Mutating an antibody Fv against a Burkholderia nucleotide pyrophosphohydrolase

The target, a Burkholderia nucleotide pyrophosphohydrolase: MMAEEKKVLPRPLNPGEEQLQLPENPTLHDFQDYVVKLKEIRGFKNEKKNAFILLTKELGDLAQAMRETWPDNENLSPDTQHVIGLKLADIFVYLLDLASQHDVSLEPAFREREEINKRREWDAAHRA

The starting Fv, with heavy chain (HC) and light chain (LC) each numbered sequentially: VH: EVQLVESGGGLVQPGGSLRLSCSASGFTSSTRPSHWVRQVPGKGLVWISFTSRSGSSTAYADSVRGRFIISRDNAKNTLYLEMNNLRGEDTAVYYCARGGFFNNDWGQGTLVTVSS VL: DIQLTQSPDSLAVSLGERATINCKSSQSLYNSLIDMNSLNWYQQRPGQPPRLLIHWGFIQASGVPDRFSGSGFGTDFTLTITSLQAEDVAIYYCQQFLSKPLTFGQGTKLEIK

Backbone model:
């Protein structure tokens, strides 16, 4: 039992996974479609609440990686920038997933929010 | 396309000092964590020093700690290695290298010979 | 310090055949934060600087032919070269970047039989 938990990377591709590709210069819609497809192919069933919990975990992991970049940290890993990039990518996947599960298109949402923000009064917390 | 060029190697007596430079040229992207790695001719690769993108964090192999100082000048896209109190075992080709997601750039190396 | 031991120290392989190089680490190279192993493979042709082949145990670097592949987990890693070509004559090194000091394997010399 215990010896059978050892894994070897890379794993074999799932059926259909070799066709998972982003077009060149992908749109946010393309990213959302990609994530919907990857969930089907990989058999992920993370419903809305599970996806949110996993996103929260990834934010924690990002925070842990970012602490290496703070002043006075002499243990900075040579690959800290790469690790932060991968965690940001993981977070992005969950944002896309949550958007799609709520039937939200991120591009229109971002555009509308920015029109509001251009006229919004900002408090000190945002200016800091 | 990025090219890294080391300079400053040469013949030096034991106890002497040298300063190596590594200049980046071509289409240089953002600054990256950088390393010095050395190779005794006919032998394997040995990591000796690291500095972060900003230069604020550094690390050294035990064999050089206290004698070598890594630094960088990002305005000049240049990495430095100040080598003090040189010993015979420091004789090697010295490479600079910088990391990236899908590539590492390496220079061609500069030979440092420590001999009487 | 993390020690990396490669095997074999050298090998000779016929053109078009498969070469397999192993790297064993004294400690696990698994980074649980990102679910990846912190291991690179480098190629060094005679008279040239090292060239990154494989990052994170299995990710091909830019411009590396598909005949180069990496696999493994934890302490055991493999570089595989299929359809060996004359330009593949080189010394191959594994390298860990999980913790300082960064360390390299002793190298494996690949020759054409």
């Amino acid at each position: 039992m215990m010896a059978e938990e050892k894994k070897v990377l890379p794993r074999p591709l799932n059926p259909g996974e070799e066709q998972l590709q982003l077009p060149e210069n992908p749109t946010l819609h393309d990213f959302q479609d990609y994530v919907v497809k990857l969930k089907e192919i990989r058999g992920f069933k993370n419903e809305k609440k599970n996806a949110f919990i996993l996103l929260t975990k990834e934010l924690g992991d990002l925070a842990q990686a970012m602490r290496e970049t703070w002043p006075d940290n002499e243990n900075l890993s040579p690959d800290t920038q790469h690790v932060i990039g991968l965690k940001l990518a993981d977070i992005f996947v969950y944002l896309l997933d949550l958007a799609s599960q709520h039937d939200v298109s991120l591009e229109p949402a971002f555009r509308e929010r920015e029109e509001i923000n251009k006229r919004r009064e900002w408090d000190a917390a945002h200016r800091a | 396309e990025v090219q890294l060029v080391e300079s400053g190697g040469g013949l030096v007596q034991p106890g002497g000092s040298l300063r190596l430079s590594c200049s980046a040229s071509g289409f240089t992207s953002s600054t990256r964590p950088s390393h010095w790695v050395r190779q005794v001719p006919g032998k394997g690769l040995v990591w000796i020093s690291f500095t972060s993108r900003s230069g604020s964090s550094t690390a050294y192999a035990d064999s050089v700690r206290g004698r070598f100082i890594i630094s960088r000048d990002n305005a000049k896209n240049t990495l430095y290695l100040e080598m003090n109190n040189l010993r015979g075992e420091d004789t090697a080709v010295y490479y600079c290298a910088r990391g990236g997601f899908f590539n590492n750039d390496w220079g061609q190396g500069t030979l440092v010979t420590v001999s009487s | 310090d993390i020690q990396l031991t490669q095997s074999p120290d050298s090998l000779a392989v016929s053109l078009g055949e498969r070469a397999t190089i192993n790297c064993k680490s004294s400690q696990s190279l698994y980074n649980s934060l990102i679910d990846m192993n912190s291991l690179n493979w480098y190629q060094q042709r005679p008279g040239q600087p090292p060239r990154l082949l494989i990052h994170w145990g299995f990710i091909q670097a830019s411009g590396v032919p598909d005949r180069f592949s990496g696999s493994g987990f934890g302490t055991d890693f493999t570089l595989t070269i299929t359809s060996l070509q004359a330009e593949d004559v080189a010394i191959y090194y594994c390298q860990q970047f999980l913790s300082k000091p960064l360390t390299f394997g002793q190298g494996t010399k690949l020759e054409i039989k």

All structures and outcomes described here were predicted by a model, and none was measured in an experiment.

Candidate 1 made two mutations in the starting design, LC Ile34Val and LC Leu102Ile, and the modelled interaction got stronger. In CDR-L1, Ile34 had rested against Val83, Leu86 and Lys87 on a target helix. Valine, one carbon smaller, kept the two hydrophobic partners and let go of Lys87. In CDR-L3, Ile102 touched target Pro78 just as leucine had, while HC Phe50 picked up target Leu76. These modest shifts did not clearly explain the gain, and neither mutation could be credited alone. Both were carried forward, and this candidate became the reference, the design to beat.

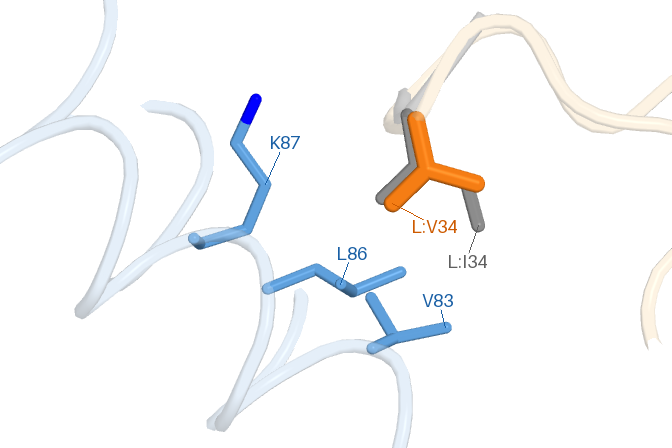
LC Ile34Val beside target Val83, Leu86 and Lys87, with the old side chain in gray, the new one in orange and target residues in blue. Dashes in these pictures mark polar contacts in a single prediction; the text counts only contacts that most of the models share.

Candidate 2 combined LC Leu33Trp with LC Asn37Met, and predicted affinity was much lower. Leu33, in CDR-L1, had lain against target Asp61 and Gln64, with a backbone hydrogen bond to target Lys87. Asn37 had only grazed target Leu9. The model could not place the new candidate reliably, so it offered no contacts to compare. Tryptophan may have fitted poorly against the helix, though the methionine could also have contributed.

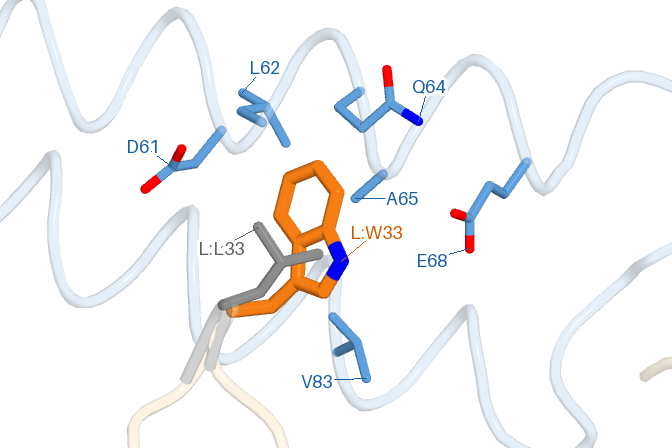
LC Leu33Trp, with target residues including Asp61, Gln64 and Ala65.

Candidate 3 carried HC Phe50Leu, HC Phe101Tyr, LC Leu33Phe and LC Val34Pro. It was expected to be a far weaker binder than the reference. HC Phe50 in CDR-H2 had covered target Leu76 and Pro78, HC Phe101 in CDR-H3 had met target His82, and the two LC residues had held the target's helices. No dependable binding geometry emerged. Proline restricts the backbone and could have reshaped CDR-L1, but with four contacting residues changed, the cause stayed open.

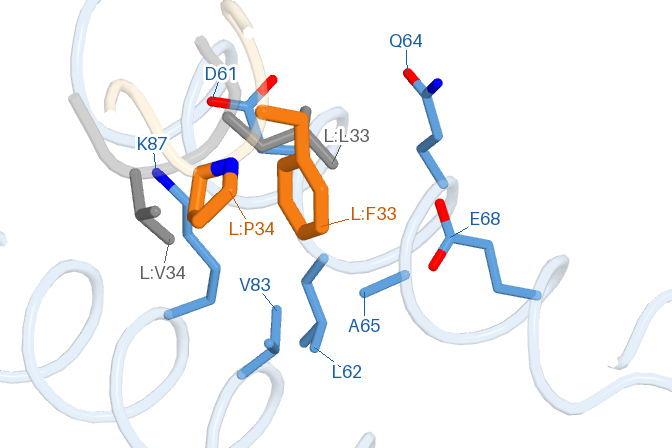
LC Leu33Phe and Val34Pro, with target residues including Asp61, Gln64, Val83 and Lys87.

Candidate 4 paired HC Gly99Ile with LC Leu33Phe, and the modelled interaction got weaker. Gly99, in CDR-H3, had made no lasting contact with the target, but a branched side chain in place of glycine can alter a loop's shape. The phenylalanine again put a rigid ring where leucine had met target Asp61 and Gln64. Either could have mattered, and the complex was too uncertain to tell.

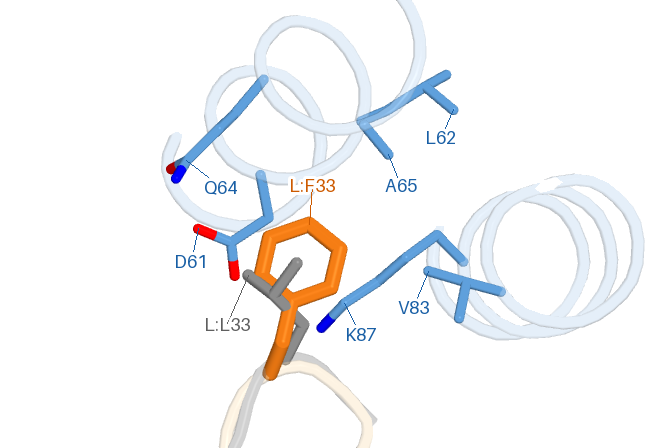
LC Leu33Phe, with target residues including Asp61, Gln64 and Lys87.

Candidate 5 brought HC Arg32Lys together with LC Leu33Glu, Phe58Asp and Lys100Ile. Predicted affinity was far lower. HC Arg32 had no stable target partner. LC Phe58, in CDR-L2, had leaned on target Leu9 and Pro10, and LC Lys100, in CDR-L3, had touched target Asn75 and hydrogen-bonded to the backbone of target Glu74. Without a trustworthy new structure, I could only reason from chemistry. Glutamate would bring negative charge near target Asp61, aspartate would suit the Leu9 and Pro10 patch poorly, and an isoleucine side chain cannot donate a hydrogen bond.

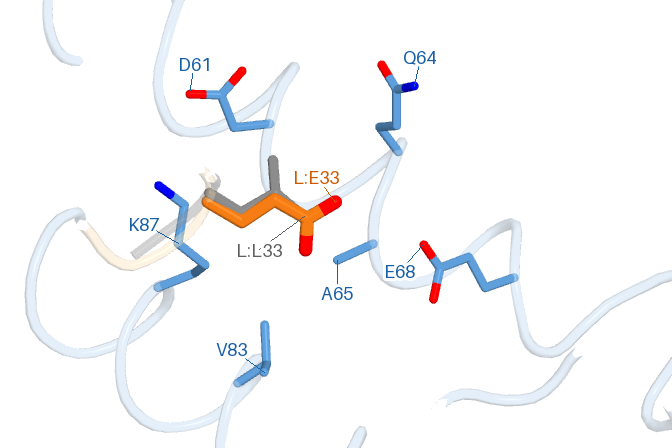
LC Leu33Glu, with target residues including Asp61, Gln64 and Glu68.

Candidate 6 introduced HC Pro33Thr and HC Phe101Tyr, and predicted affinity was essentially unchanged. Threonine gave up the contact that proline, in CDR-H1, had made with target Gln81. Tyrosine kept target His82, reached Gly85 and formed a hydrogen bond to the backbone of Gln81. Gain and loss may have cancelled. A larger aromatic residue evidently could fit at HC position 101, but the reference stayed as it was.

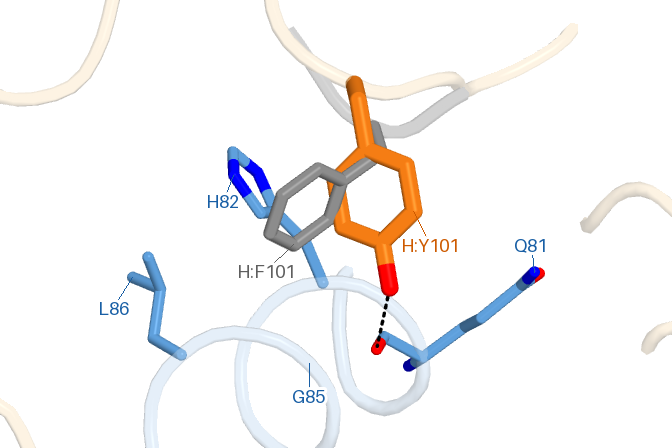
HC Phe101Tyr beside target Gln81, His82, Gly85 and Leu86.

Candidate 7, with HC Phe101Lys and LC Asp35Leu, was expected to be a weaker binder. Its position on the target could not be settled. Lysine replaced the ring that had rested on target His82 with a flexible, charged chain. LC Asp35, in CDR-L1, only brushed target Leu9 in the reference, but it had formed a salt bridge with target Lys7 in the starting design. Losing either the ring or the acid might have been costly.

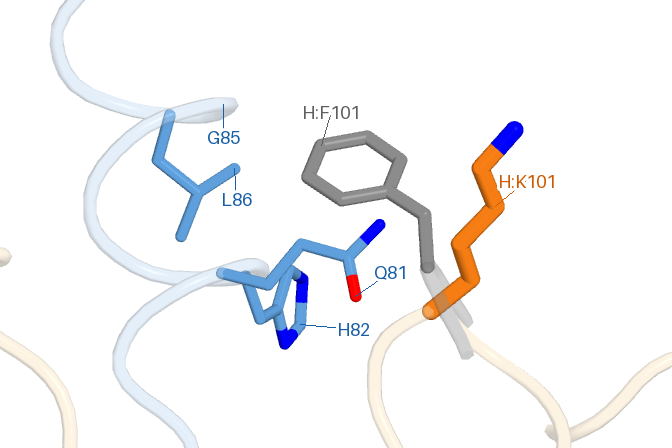
HC Phe101Lys beside target Gln81, His82, Gly85 and Leu86.

Candidate 8 tested LC Asn31Asp and LC Phe58Val, and the modelled interaction weakened. Asn31, in CDR-L1, had hydrogen-bonded to target Asp79, so aspartate would probably set two negative charges side by side. Valine remained hydrophobic but offered target Leu9 and Pro10 much less surface than phenylalanine. Both explanations were inferences, since the model gave no reliable arrangement of the complex.

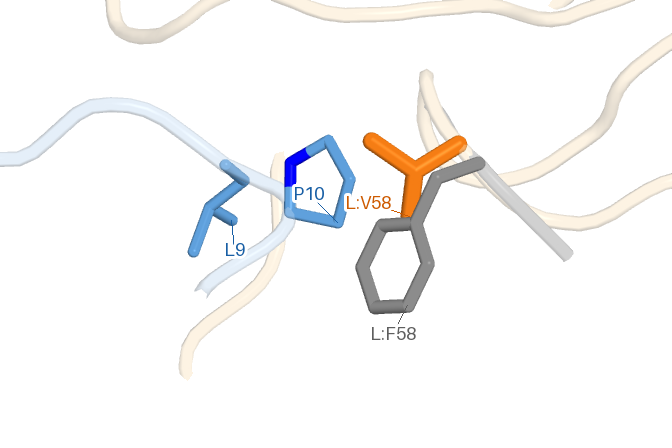
LC Phe58Val beside target Leu9 and Pro10.

Candidate 9 held HC Thr31Asp, HC Pro33Thr, LC Asn31Arg and LC Val34Ile. Predicted affinity came out about level with the reference. LC Arg31 replaced the hydrogen bond to target Asp79 with salt bridges to both Asp79 and Glu68, and LC Ile34 regained target Lys87. HC position 31 stayed clear of the target, while HC Thr33 hardly reached target Gln81. Elsewhere, new contacts formed with target Ser77, Pro78 and His82, but HC Phe50 lost target Leu76 and LC Trp56 lost target Leu86. The attractive charge pairing may have been offset, and none of these mutations was kept.

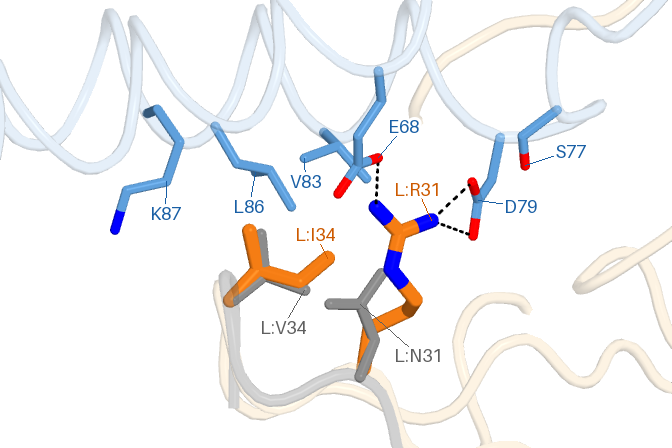
LC Val34Ile and Asn31Arg, with target residues including Glu68, Asp79, Val83 and Lys87.

Candidate 10 changed CDR-H2 through HC Arg53Phe and HC Ser57His, and the modelled interaction got much weaker. Arg53 had only skimmed target Gln81, and Ser57 had been just as loosely associated with target Leu76. Such light contacts did not account for so large a drop, and the candidate could not be positioned with confidence. The two rings might have crowded the edge of the interface or disturbed the loop.

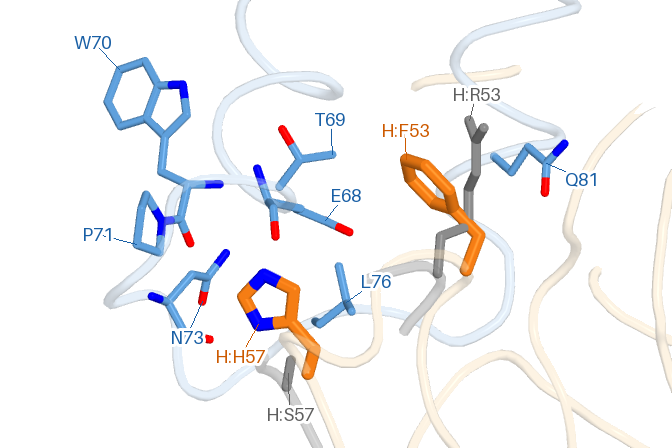
HC Ser57His and Arg53Phe, laid onto the earlier design's pose, with target residues including Leu76 and Gln81.

Candidate 11 combined HC Phe50Tyr, HC Phe101Lys, LC Leu33Ala and LC Phe97Leu. Predicted affinity was lower. HC Phe50 had met target Leu76 and Pro78, and LC Phe97, in CDR-L3, had met target Asp79. Lysine again removed the ring beside target His82, and alanine left little side chain to reach target Asp61 and Gln64. Reduced packing was a plausible cause, although no firm structure was available to check it.

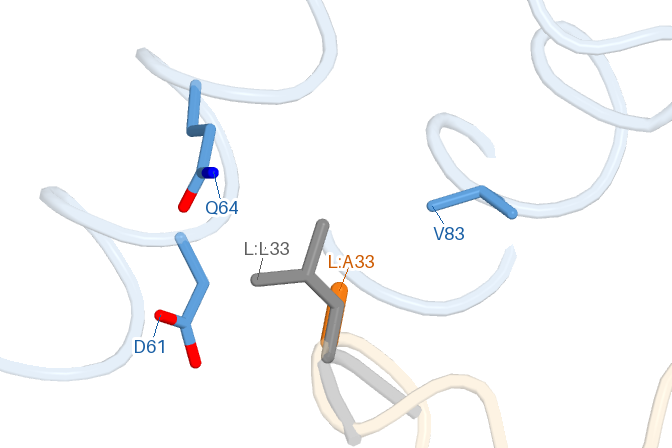
LC Leu33Ala beside target Asp61, Gln64 and Val83.

Candidate 12 contained HC Phe102Gln and LC Asn31His, Leu33Thr and Asp35Leu. It was expected to be a much weaker binder. HC Phe102, in CDR-H3, had been only in marginal contact with target His82. The other mutations all fell in CDR-L1, altering the hydrogen-bond partner of target Asp79, shortening the residue against target Asp61 and Gln64, and removing an acid. The model found no convincing placement. Both smaller and larger replacements of LC Leu33 had now appeared in weaker candidates, though always alongside other mutations.

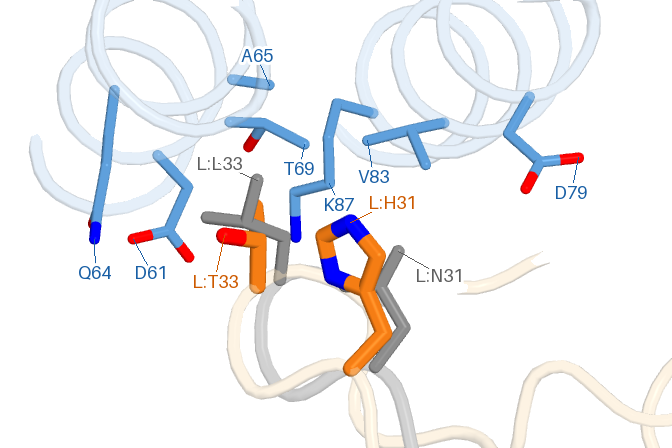
LC Leu33Thr and Asn31His, with target residues including Asp61, Gln64 and Asp79.

Candidate 13 carried HC Phe101Trp, HC Phe102Leu, LC Asn31Arg and LC Phe58Tyr, and predicted affinity was higher. HC Trp101 lay against target Pro78 and hydrogen-bonded to its backbone, while its own backbone bonded to target His82. HC Leu102 made fuller contact with His82 than phenylalanine had. LC Arg31 again bridged target Glu68 and Asp79, and LC Tyr58 kept a ring on target Leu9 and Pro10. LC Phe97 added contact with target Pro78 and a backbone hydrogen bond to Asp79. In exchange, HC Phe50 lost target Leu76, and LC Leu33 lost target Gln64 and its bond to Lys87. Arginine had brought no net gain in candidate 9, so the benefit may have come from the other mutations or from the combination. All four entered the new reference.

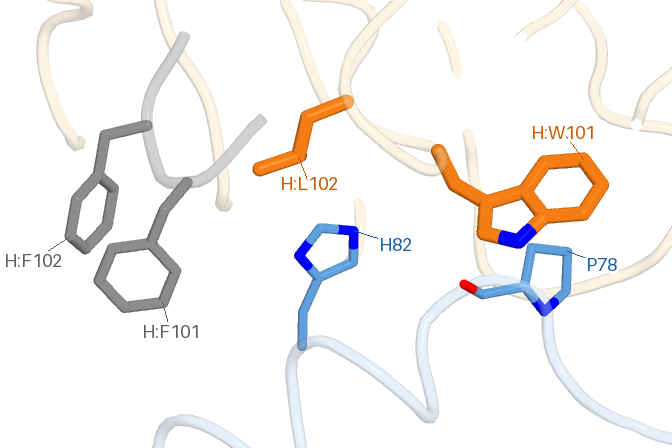
HC Phe101Trp and Phe102Leu beside target Pro78 and His82, with the old binder laid onto the new pose.

Candidate 14 added LC Trp56Leu and LC Phe97Met to that reference, and the modelled interaction got stronger. In CDR-L2, Trp56 had touched target His82 and Leu86, whereas leucine made no persistent contact. Met97 kept target Pro78 and the backbone bond to Asp79, but no longer packed against Asp79 or His82. Meanwhile HC Trp101 left target Pro78 and gained Gly85 and Leu86, HC Leu102 lost target His82, and LC Arg31 added a hydrogen bond to target Ser77. Removing two bulky LC rings may have let the HC tryptophan settle along the helix. Both mutations were kept.

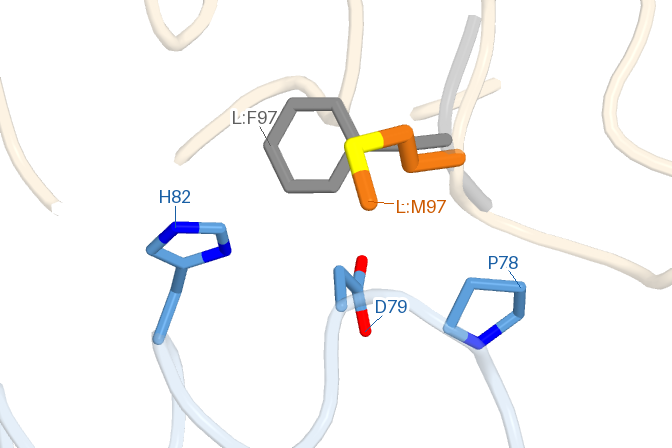
LC Phe97Met beside target Pro78, Asp79 and His82.

Candidate 14 was the best design overall. It was expected to be a far stronger binder than the starting Fv, with moderate confidence in the modelled interface. It carried HC Phe101Trp and Phe102Leu, along with LC Asn31Arg, Ile34Val, Trp56Leu, Phe58Tyr, Phe97Met and Leu102Ile.

Its sequence: VH: EVQLVESGGGLVQPGGSLRLSCSASGFTSSTRPSHWVRQVPGKGLVWISFTSRSGSSTAYADSVRGRFIISRDNAKNTLYLEMNNLRGEDTAVYYCARGGWLNNDWGQGTLVTVSS VL: DIQLTQSPDSLAVSLGERATINCKSSQSLYRSLVDMNSLNWYQQRPGQPPRLLIHLGYIQASGVPDRFSGSGFGTDFTLTITSLQAEDVAIYYCQQMLSKPITFGQGTKLEIK

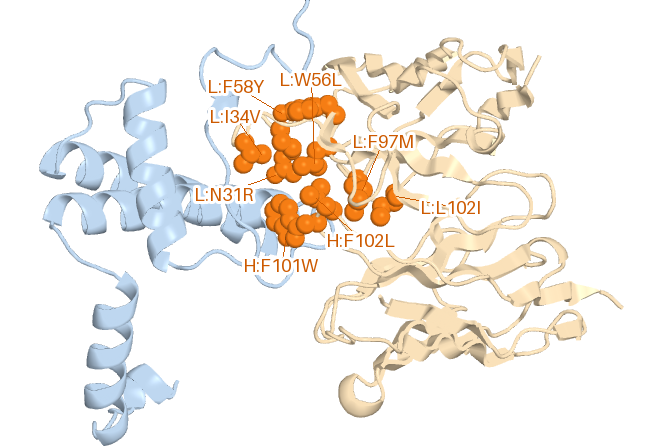
The final complex, with the target in pale blue, the binder in pale orange and side chains that differ from the start as orange spheres.

So what did this target want from a binder? The predictions favored an interface carried mostly by the light chain, with a large aromatic residue at HC position 101 lying along target His82, Gly85 and Leu86. In CDR-L1, they favored leucine at LC position 33 against target Asp61, Gln64 and Ala65, and a small branched hydrophobic residue at LC position 34 against target Val83, Leu86 and Lys87. Complementary charges flanked this pair: LC Arg31 met target Glu68 and Asp79, and LC Asp35 met target Lys7 and Arg11.

The target's N-terminal loop was matched by aromatic rings, with LC Tyr58 on Leu9 and Pro10 and framework LC Phe73 on Lys7 and Leu9. Target Pro78 took the nonpolar side chains of LC Met97 and Ile102. Hydrogen bonds completed the fit, including those from LC Ser38 to target Asp79, LC His55 to target His82, and the LC Gly72 backbone to target Leu9.

The predictions disfavored candidates that replaced LC Leu33, put an acid beside target Asp79, removed the LC Asp35 charge, lost the ring at HC position 101 or LC position 58, or added rings at HC positions 53 and 57. Because every candidate changed several residues at once, these preferences described combinations, and the contribution of each single mutation remained an inference.